Sequence changes at the interface of a nanobody with a YCII-related domain

The target is a bacterial YCII-related domain-containing protein, or possibly one domain of it. The site comprises a methionine-bearing helix, the loop that follows it and parts of nearby strands. The binder is a 125-residue nanobody.

Target sequence: MKKFLVLYQSTVPASEQMRHATPEQAKAGMDAWMSWAGRVGSGIVDMGSPVAAAAKLTGQDQIGAGNSQVGGYSILQAESKDALMGLLKNHPHFMAPGASIEVFEFLPMPGM

Starting nanobody sequence: QVQLVESGGGSVQAGGSLRLSCAASGQIPSTWVMGWFRQAPGKEREGVAALKRSLGLTYYADSVKGRFTVSLDNAKNTVYLQMNSLKPEDTALYYCAAGKIAFYFPGYPKGYDYWGQGTQVTVSA

Folding the sequences together gives this model.
């Protein structure tokens, strides 16, 4: 089993989306994410959490505002990248504004 | 196989405090969420508070913010709900739950795999 960091991106920050969601929209989102989680089952290592961009450091003395479009993460496991793409098929995140999903494979820790 | 057992329920006057405990038998992965739900007669079960162990992140329903605190004792494998400034509308059967649910929707019951049998909290005027 390989493990993957999955980043959920949107052009609207997750906090803004949650702040403006109606109760009906929030329930629909919850149902869709739970339906997806049920399909993936043991493929979910960590279902994740919403995040907000906080800061960007580009050097020792260069601290800027965080402007990443990443609004959440999950950690998934699958036999291969192709199998992982199958787990992400019809993912509920694609309903979000300007949605995309980036996937990164965790590398083995060398010697430690 | 995980079993969850609640304790600490009872009757109290409005303005009082109670602490609920939820002891888990077996291992609950640190990436899971542990949560508290309540159900008053004739109402749907609602999320009250939750904690994602691996990140130490907490969730509270708006109706209990500032009055309730969820916490974890890893050594005892026990989750607590400290309930202060109790109101009659807090009267309900309180459930402990644990599940894989992401901290995206911690108040959603369908995301929880294990449930306790509940402990009654009654708050009199």
């Amino acid at each position: 089993m390989k493990k993957f960091l999955v980043l959920y991106q949107s052009t609207v920050p997750a906090s803004e989306q949650m702040r403006h969601a109606t109760p009906e929209q929030a329930k629909a989102g919850m149902d869709a994410w739970m339906s997806w989680a049920g399909r993936v089952g043991s493929g979910i290592v960590d279902m994740g959490s919403p995040v907000a961009a906080a800061a960007k450091l580009t050097g020792q003395d260069q601290i800027g505002a965080g402007n990443s479009q990443v609004g959440g993460y999950s950690i998934l496991q699958a036999e291969s990248k192709d199998a992982l793409m199958g787990l992400l098929k019809n993912h509920p995140h694609f309903m979000a504004p300007g949605a995309s999903i980036e996937v990164f494979e965790f590398l083995p820790m060398p010697g430690m | 196989q995980v079993q969850l057992v609640e304790s600490g329920g009872g009757s109290v006057q409005a303005g009082g405090s109670l602490r609920l405990s939820c002891a888990a038998s077996g291992q609950i992965p640190s990436t899971w969420v542990m949560g508290w739900f309540r159900q008053a007669p004739g109402k749907e079960r609602e999320g009250v508070a939750a904690l994602k162990r691996s990140l130490g992140l907490t969730y509270y329903a708006d109706s209990v913010k500032g009055r309730f605190t969820v916490s974890l004792d890893n050594a005892k494998n026990t989750v607590y709900l400290q309930m202060n400034s109790l109101k009659p509308e807090d009267t309900a059967l309180y459930y402990c739950a644990a599940g894989k649910i992401a901290f995206y929707f911690p108040g959603y019951p369908k995301g929880y795999d294990y449930w306790g049998q509940g402990t009654q909290v009654t708050v009199s005027a």

Numbering runs sequentially along each chain and follows no antibody scheme. All structures, and all gains, losses and neutral effects, are computed rather than measured. Each mutant is made from, and compared with, the best nanobody so far, called the reference.

At the start, CDR3 supplies most of the interface. Its Ile101, Phe105 and Tyr108 lie against the target helix between Gly29 and Met34, while its Ala102, Phe103 and Tyr104 follow the target loop from Met47 to Pro50. Thr31 of CDR1 and Lys52 of CDR2 meet target Asp46, the lysine through a salt bridge.

Mutant 1. Changing phenylalanine 103 to leucine, tyrosine 104 to asparagine and tyrosine 108 to aspartate is predicted to be strongly deleterious. In the reference, Phe103 forms a main-chain hydrogen bond with target Gly48, Tyr104 bonds to the backbone of target Ser49 and Tyr73, and Tyr108 covers target Met30 and Met34 while bonding to Asp31. The mutant cannot be placed reliably on the target. Lost aromatic surface and a new negative charge near target Asp31 are both plausible causes.

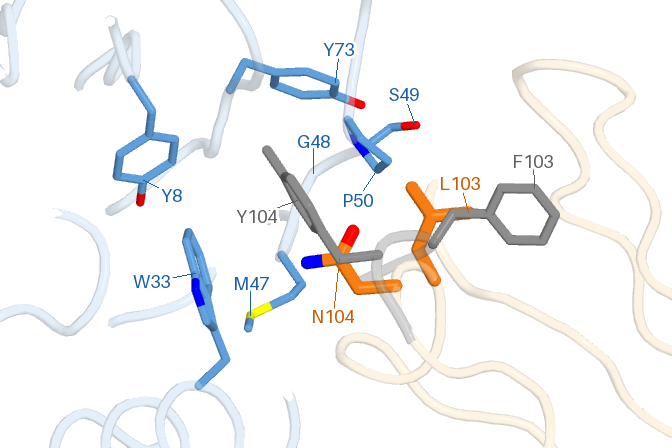
Tyrosine 104 to asparagine and phenylalanine 103 to leucine, with old side chains in gray, new ones in orange and target residues, including Gly48, Ser49 and Tyr73, in blue. In every panel, a dashed line is a polar contact in that particular model; the text follows the consensus of the predictions, so the two can differ.

Mutant 2. Isoleucine 101 to asparagine, alanine 102 to phenylalanine and tyrosine 108 to histidine are together expected to hurt greatly. The original side chains rest against target Met30, Met34 and Met47, and no dependable binding mode emerges without them. Polar replacements may suit these methionines poorly, or the new phenylalanine may crowd the target loop.

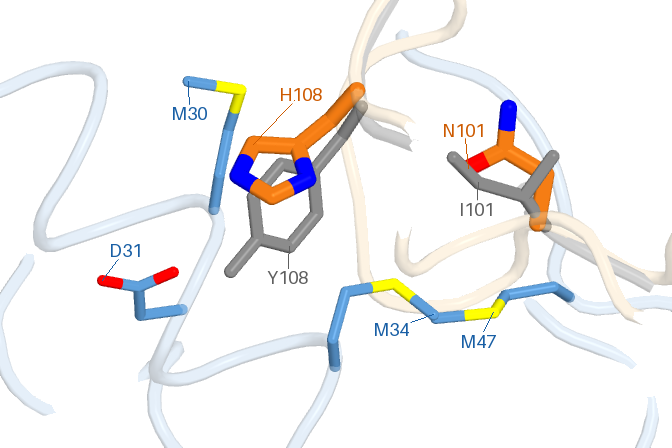
Tyrosine 108 to histidine and isoleucine 101 to asparagine, overlaid on the reference pose beside target Met30, Asp31, Met34 and Met47.

Mutant 3. The predicted effect of threonine 31 to glycine is negative. Thr31 hydrogen-bonds to the backbone of target Val45 and leans on Asp46, whereas glycine only grazes them. CDR3 gains some packing, but Ala102 leaves target Met47 and Phe103 loses its bond to target Gly48. The threonine may therefore help to align the nanobody along the loop.

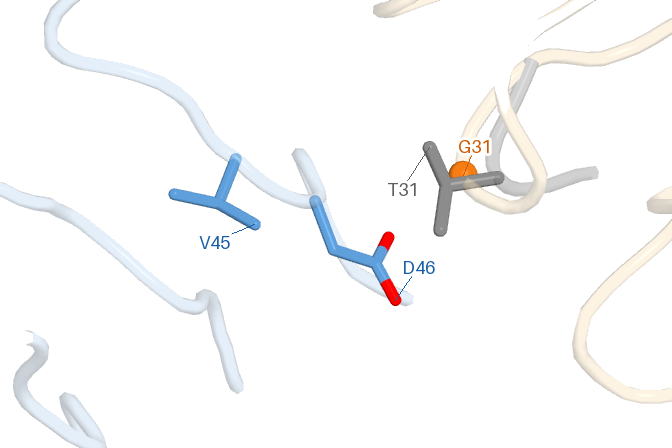
Threonine 31 to glycine beside target Val45 and Asp46.

Mutant 4. A nanobody carrying leucine 55 to methionine, tyrosine 104 to leucine and phenylalanine 105 to isoleucine is predicted to bind far worse. In the reference, Leu55 contacts target Tyr73, Tyr104 lies along the target loop, and Phe105 sits against target Gly29, Met30 and Trp33. The replacements are all nonpolar, yet no reliable complex results, suggesting that hydrophobicity alone is insufficient.

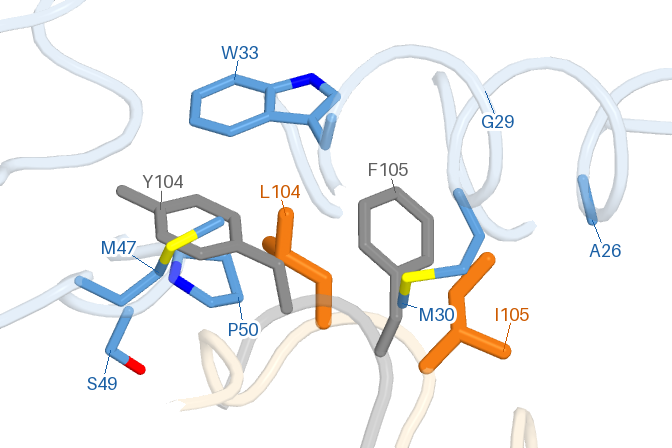
Tyrosine 104 to leucine and phenylalanine 105 to isoleucine near target Met30, Trp33 and Pro50.

Mutant 5. Leucine 57 to methionine is predicted to be neutral and is not retained. Either side chain at this CDR2 position only brushes target Ser49, consistent with a conservative exchange at the rim of the interface.

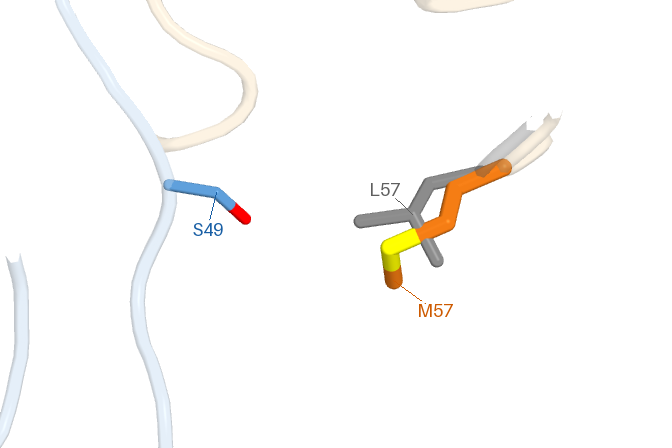
Leucine 57 to methionine next to target Ser49.

Mutant 6. Tyrosine 104 to valine is expected to reduce affinity sharply. The tyrosine spans target Gly48, Ser49, Pro50 and Gly72 and hydrogen-bonds to backbone in both loop and strand. Valine has neither that reach nor a hydroxyl group, which probably explains why this change alone leaves the nanobody without a well-defined placement.

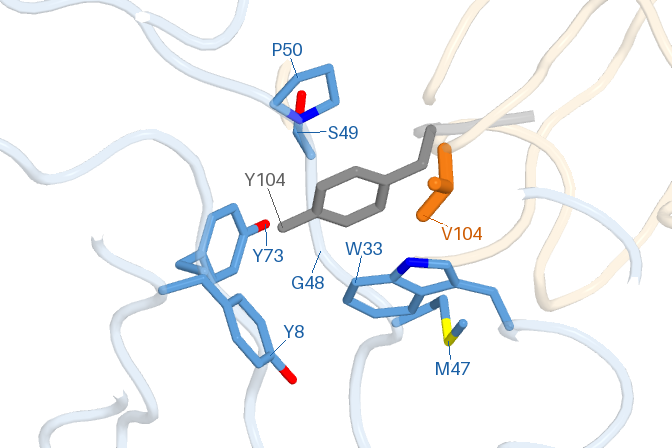
Tyrosine 104 to valine among target Trp33, Gly48, Ser49, Pro50 and Tyr73.

Mutant 7. Lysine 100 to glutamine, phenylalanine 103 to asparagine and glycine 111 to isoleucine are jointly predicted to be beneficial. Ile111 covers target Met30 and Met34, where glycine offered almost nothing, and its neighbor Lys110 now reaches Met34 too. Asn103 lies against target Met47 and Gly48 and bonds to the Gly48 backbone, while Gln100 remains peripheral. Fuller burial of the methionines is a plausible explanation, although no change is tested separately. This mutant becomes the reference.

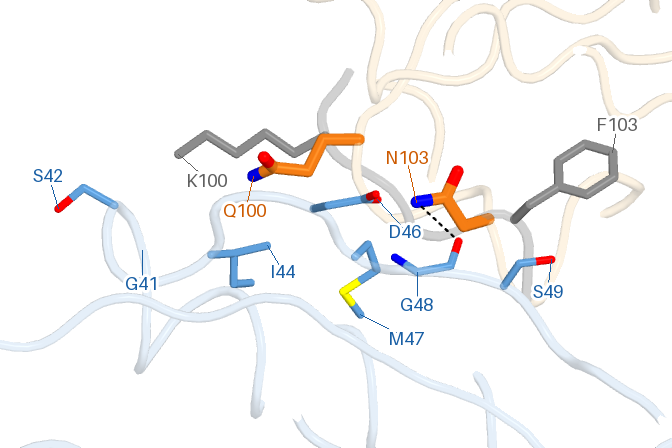
Phenylalanine 103 to asparagine and lysine 100 to glutamine along target Ile44, Met47 and Gly48.

Mutant 8. Combining glutamine 100 to lysine, isoleucine 101 to alanine and asparagine 103 to tryptophan has a strongly negative predicted effect. The bound arrangement becomes uncertain. Alanine is presumably too short to replace Ile101 against target Met34 and Met47, and tryptophan may fit poorly where Asn103 meets target Gly48.

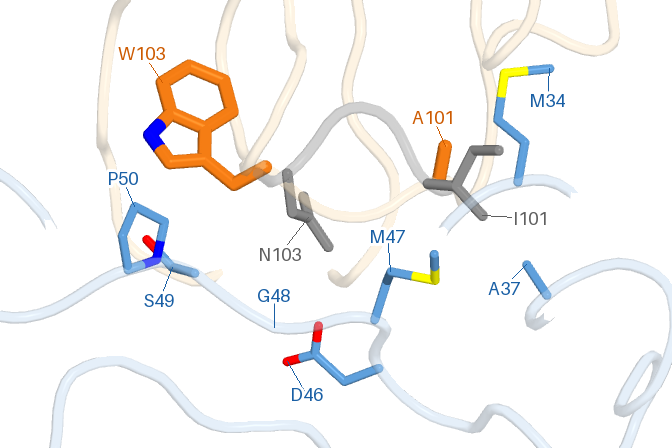
Asparagine 103 to tryptophan and isoleucine 101 to alanine near target Met34, Met47 and Gly48.

Mutant 9. With asparagine 103 to arginine, the nanobody is predicted to bind much worse. Asn103 fits closely against target Met47 and Gly48, whereas arginine yields no trustworthy complex. Since phenylalanine is accommodated here in the starting design, length or charge is a likelier cause than bulk alone.

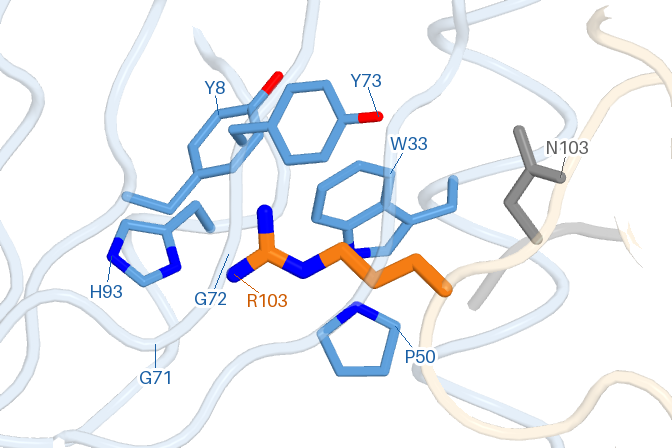
Asparagine 103 to arginine, overlaid on the reference pose with target Tyr8, Trp33, Tyr73 and His93.

Mutant 10. Leucine 57 to serine is expected to help. Like leucine, serine makes only glancing contact with target Ser49. Elsewhere, Gln100 settles against target Ile44 and Leu55 loosens from target Tyr73. A small polar residue may suit this rim position, but the contacts do not clearly explain the gain. Ser57 is carried forward in the new reference.

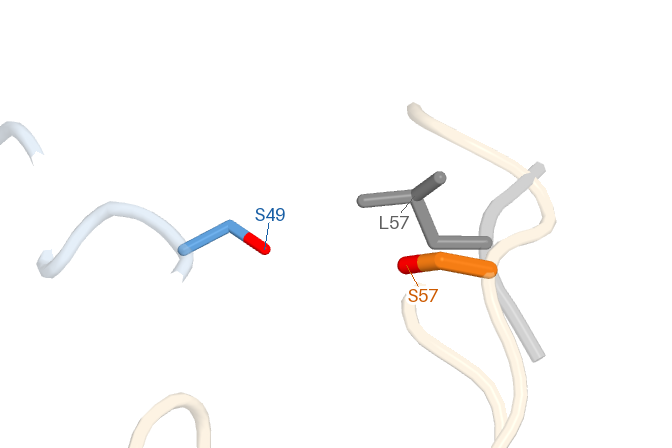
Leucine 57 to serine next to target Ser49.

Mutant 11. Leucine 55 to tyrosine, tyrosine 104 to glutamine and tyrosine 108 to leucine are expected to reduce affinity severely. In this reference, Leu55 is marginal and Tyr108 contacts target Met30, while Tyr104 extends to target Tyr8, Trp33 and Met47 as well as its original partners. The mutant has no reliable placement. Losing Tyr104 could be sufficient, as in mutant 6, though the other changes may contribute.

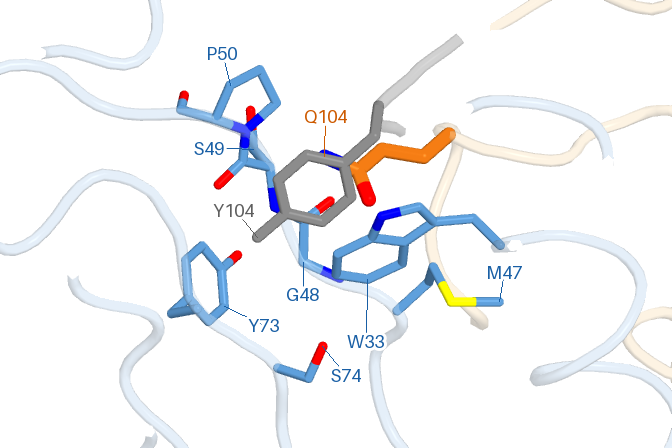
Tyrosine 104 to glutamine among target Trp33, Met47, Ser49 and Tyr73.

Mutant 12. Isoleucine 111 to proline is predicted to be highly deleterious. Ile111 rests on target Met30 and Met34, and with proline no convincing complex forms. Because glycine also supports a modelled complex, lost packing is probably not the whole reason: the constrained backbone of proline may distort CDR3.

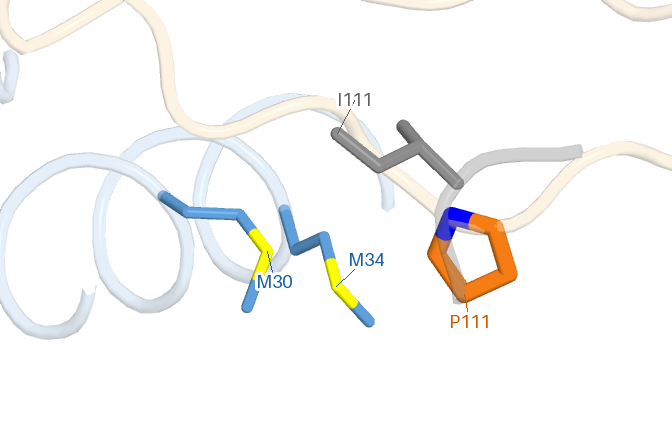
Isoleucine 111 to proline, overlaid on the reference pose beside target Met30 and Met34.

Mutant 13. For isoleucine 101 to phenylalanine with tyrosine 104 to isoleucine, the predicted effect is negative. Phe101 keeps target Ala37 and Met47 but trades Met34 for Ile44, which nanobody Gln100 releases. Ile104 retains only target Trp33 and Met47 and lacks the hydrogen bonds of tyrosine, a loss that a regained bond from Asn103 to target Gly48 apparently does not offset. Why this pair fares less badly than valine 104 is unclear.

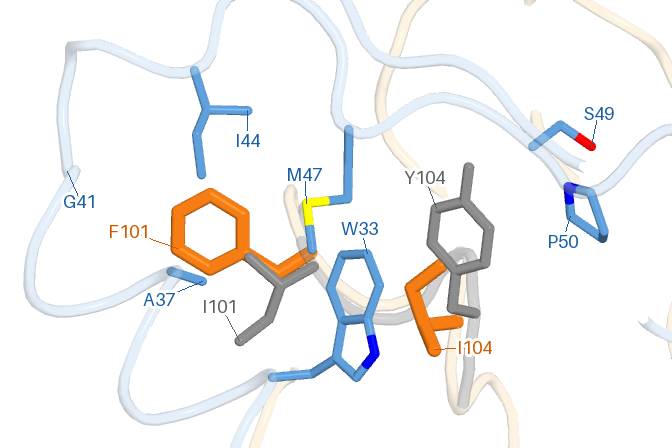
Tyrosine 104 to isoleucine and isoleucine 101 to phenylalanine near target Trp33, Ala37, Ile44 and Met47.

Mutant 14. Isoleucine 101 to proline is expected to hurt severely. Ile101 bridges the target helix, at Met34 and Ala37, and the target loop, at Met47. The mutant cannot be positioned with confidence, perhaps because proline both shortens this nonpolar bridge and bends CDR3.

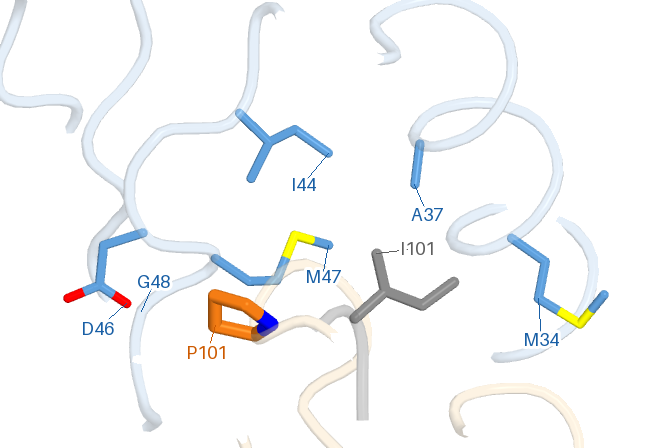
Isoleucine 101 to proline, overlaid on the reference pose with target Met34, Ala37 and Met47.

Mutant 15. Glutamine 100 to lysine with asparagine 103 to serine is expected to enhance affinity. Lys100 keeps the packing and backbone hydrogen bond that glutamine makes with target Ile44. Ser103 bonds to the backbone of target Gly48, whereas Asn103 in this reference merely rests against the loop. The bond may outweigh the lost packing, including that of Tyr104 on target Tyr8, but the two changes are not separated. Both enter the reference.

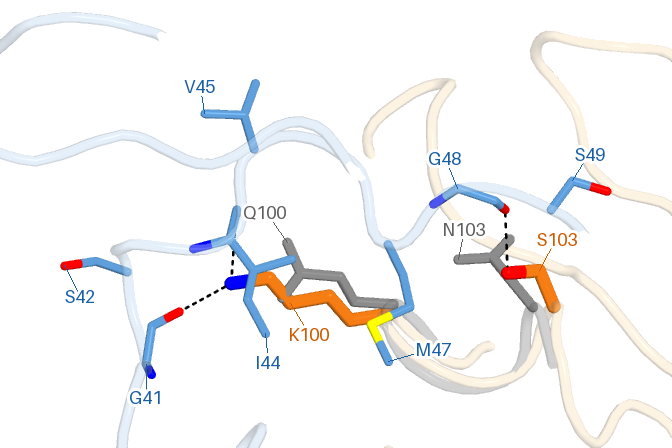
Asparagine 103 to serine and glutamine 100 to lysine along target Ile44, Met47 and Gly48.

Mutant 16. Lysine 100 to tyrosine with phenylalanine 105 to tyrosine has a large negative predicted effect. Lys100 holds target Ile44 and Phe105 fits against target Gly29, Met30 and Trp33, but the mutant adopts no dependable binding mode. A ring at position 100 may crowd the loop, or a hydroxyl at 105 may be costly to bury against the helix.

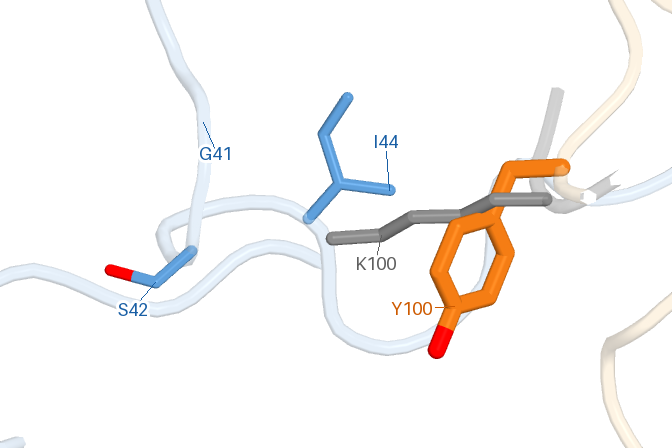
Lysine 100 to tyrosine, overlaid on the reference pose beside target Gly41, Ser42 and Ile44.

Mutant 17. Isoleucine 101 to tryptophan, phenylalanine 105 to tryptophan and tyrosine 108 to serine give a nanobody predicted to bind far worse. Trp105 and Ser108 keep their predecessors' partners, and Ser103 gains target Ser49. However, Trp101 misses target Met34, and Lys100 loses both packing and hydrogen bonding with target Ile44. The larger rings may displace CDR3, while serine offers less covering surface.

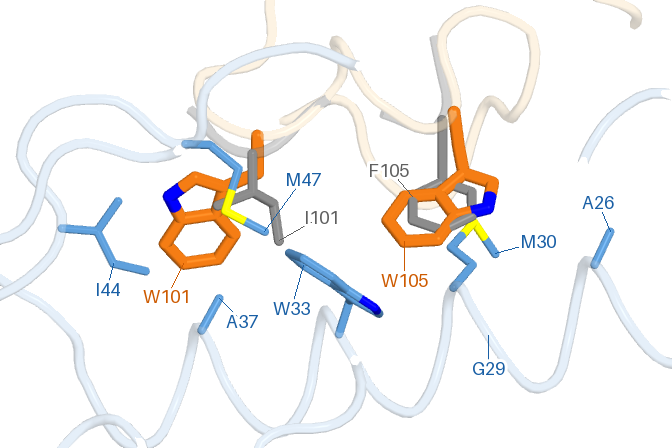
Phenylalanine 105 to tryptophan and isoleucine 101 to tryptophan near target Met30, Trp33, Ala37 and Met47.

The best design is mutant 15, which has a confidently modelled interface and is predicted to bind far better than the start. Its net changes are leucine 57 to serine, phenylalanine 103 to serine and glycine 111 to isoleucine.

Final nanobody sequence: QVQLVESGGGSVQAGGSLRLSCAASGQIPSTWVMGWFRQAPGKEREGVAALKRSLGSTYYADSVKGRFTVSLDNAKNTVYLQMNSLKPEDTALYYCAAGKIASYFPGYPKIYDYWGQGTQVTVSA

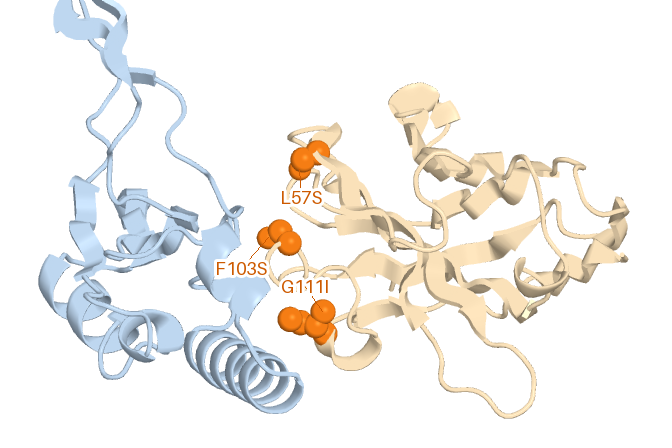
The final complex, with the target in pale blue, the nanobody in pale orange and side chains that differ from the start as orange spheres.

The predictions favor a binder that covers the target helix with nonpolar side chains and hydrogen-bonds to the backbone of the adjoining loop. On the helix, this means aromatic Phe105 and Tyr108 with aliphatic Ile101 and Ile111 over target Met30, Trp33, Met34 and Ala37. Nanobody Lys110 adds packing and a salt bridge to target Asp31, despite lying near target Lys27. Along the loop, Thr31 and Lys52 engage target Asp46, Lys100 bonds to target Ile44, and a small polar residue at 103 bonds to target Gly48. Tyr104, whose ring and hydrogen bonds link helix, loop and strand, is favored over every mutant that replaces it, and serine is preferred at rim position 57.

The single changes argue against glycine at 31, proline at 101 or 111, arginine at 103 and valine at 104. Replacing Phe105 or Tyr108, or placing large rings at 100 or 101, also appears unfavorable, although that evidence comes only from combined changes.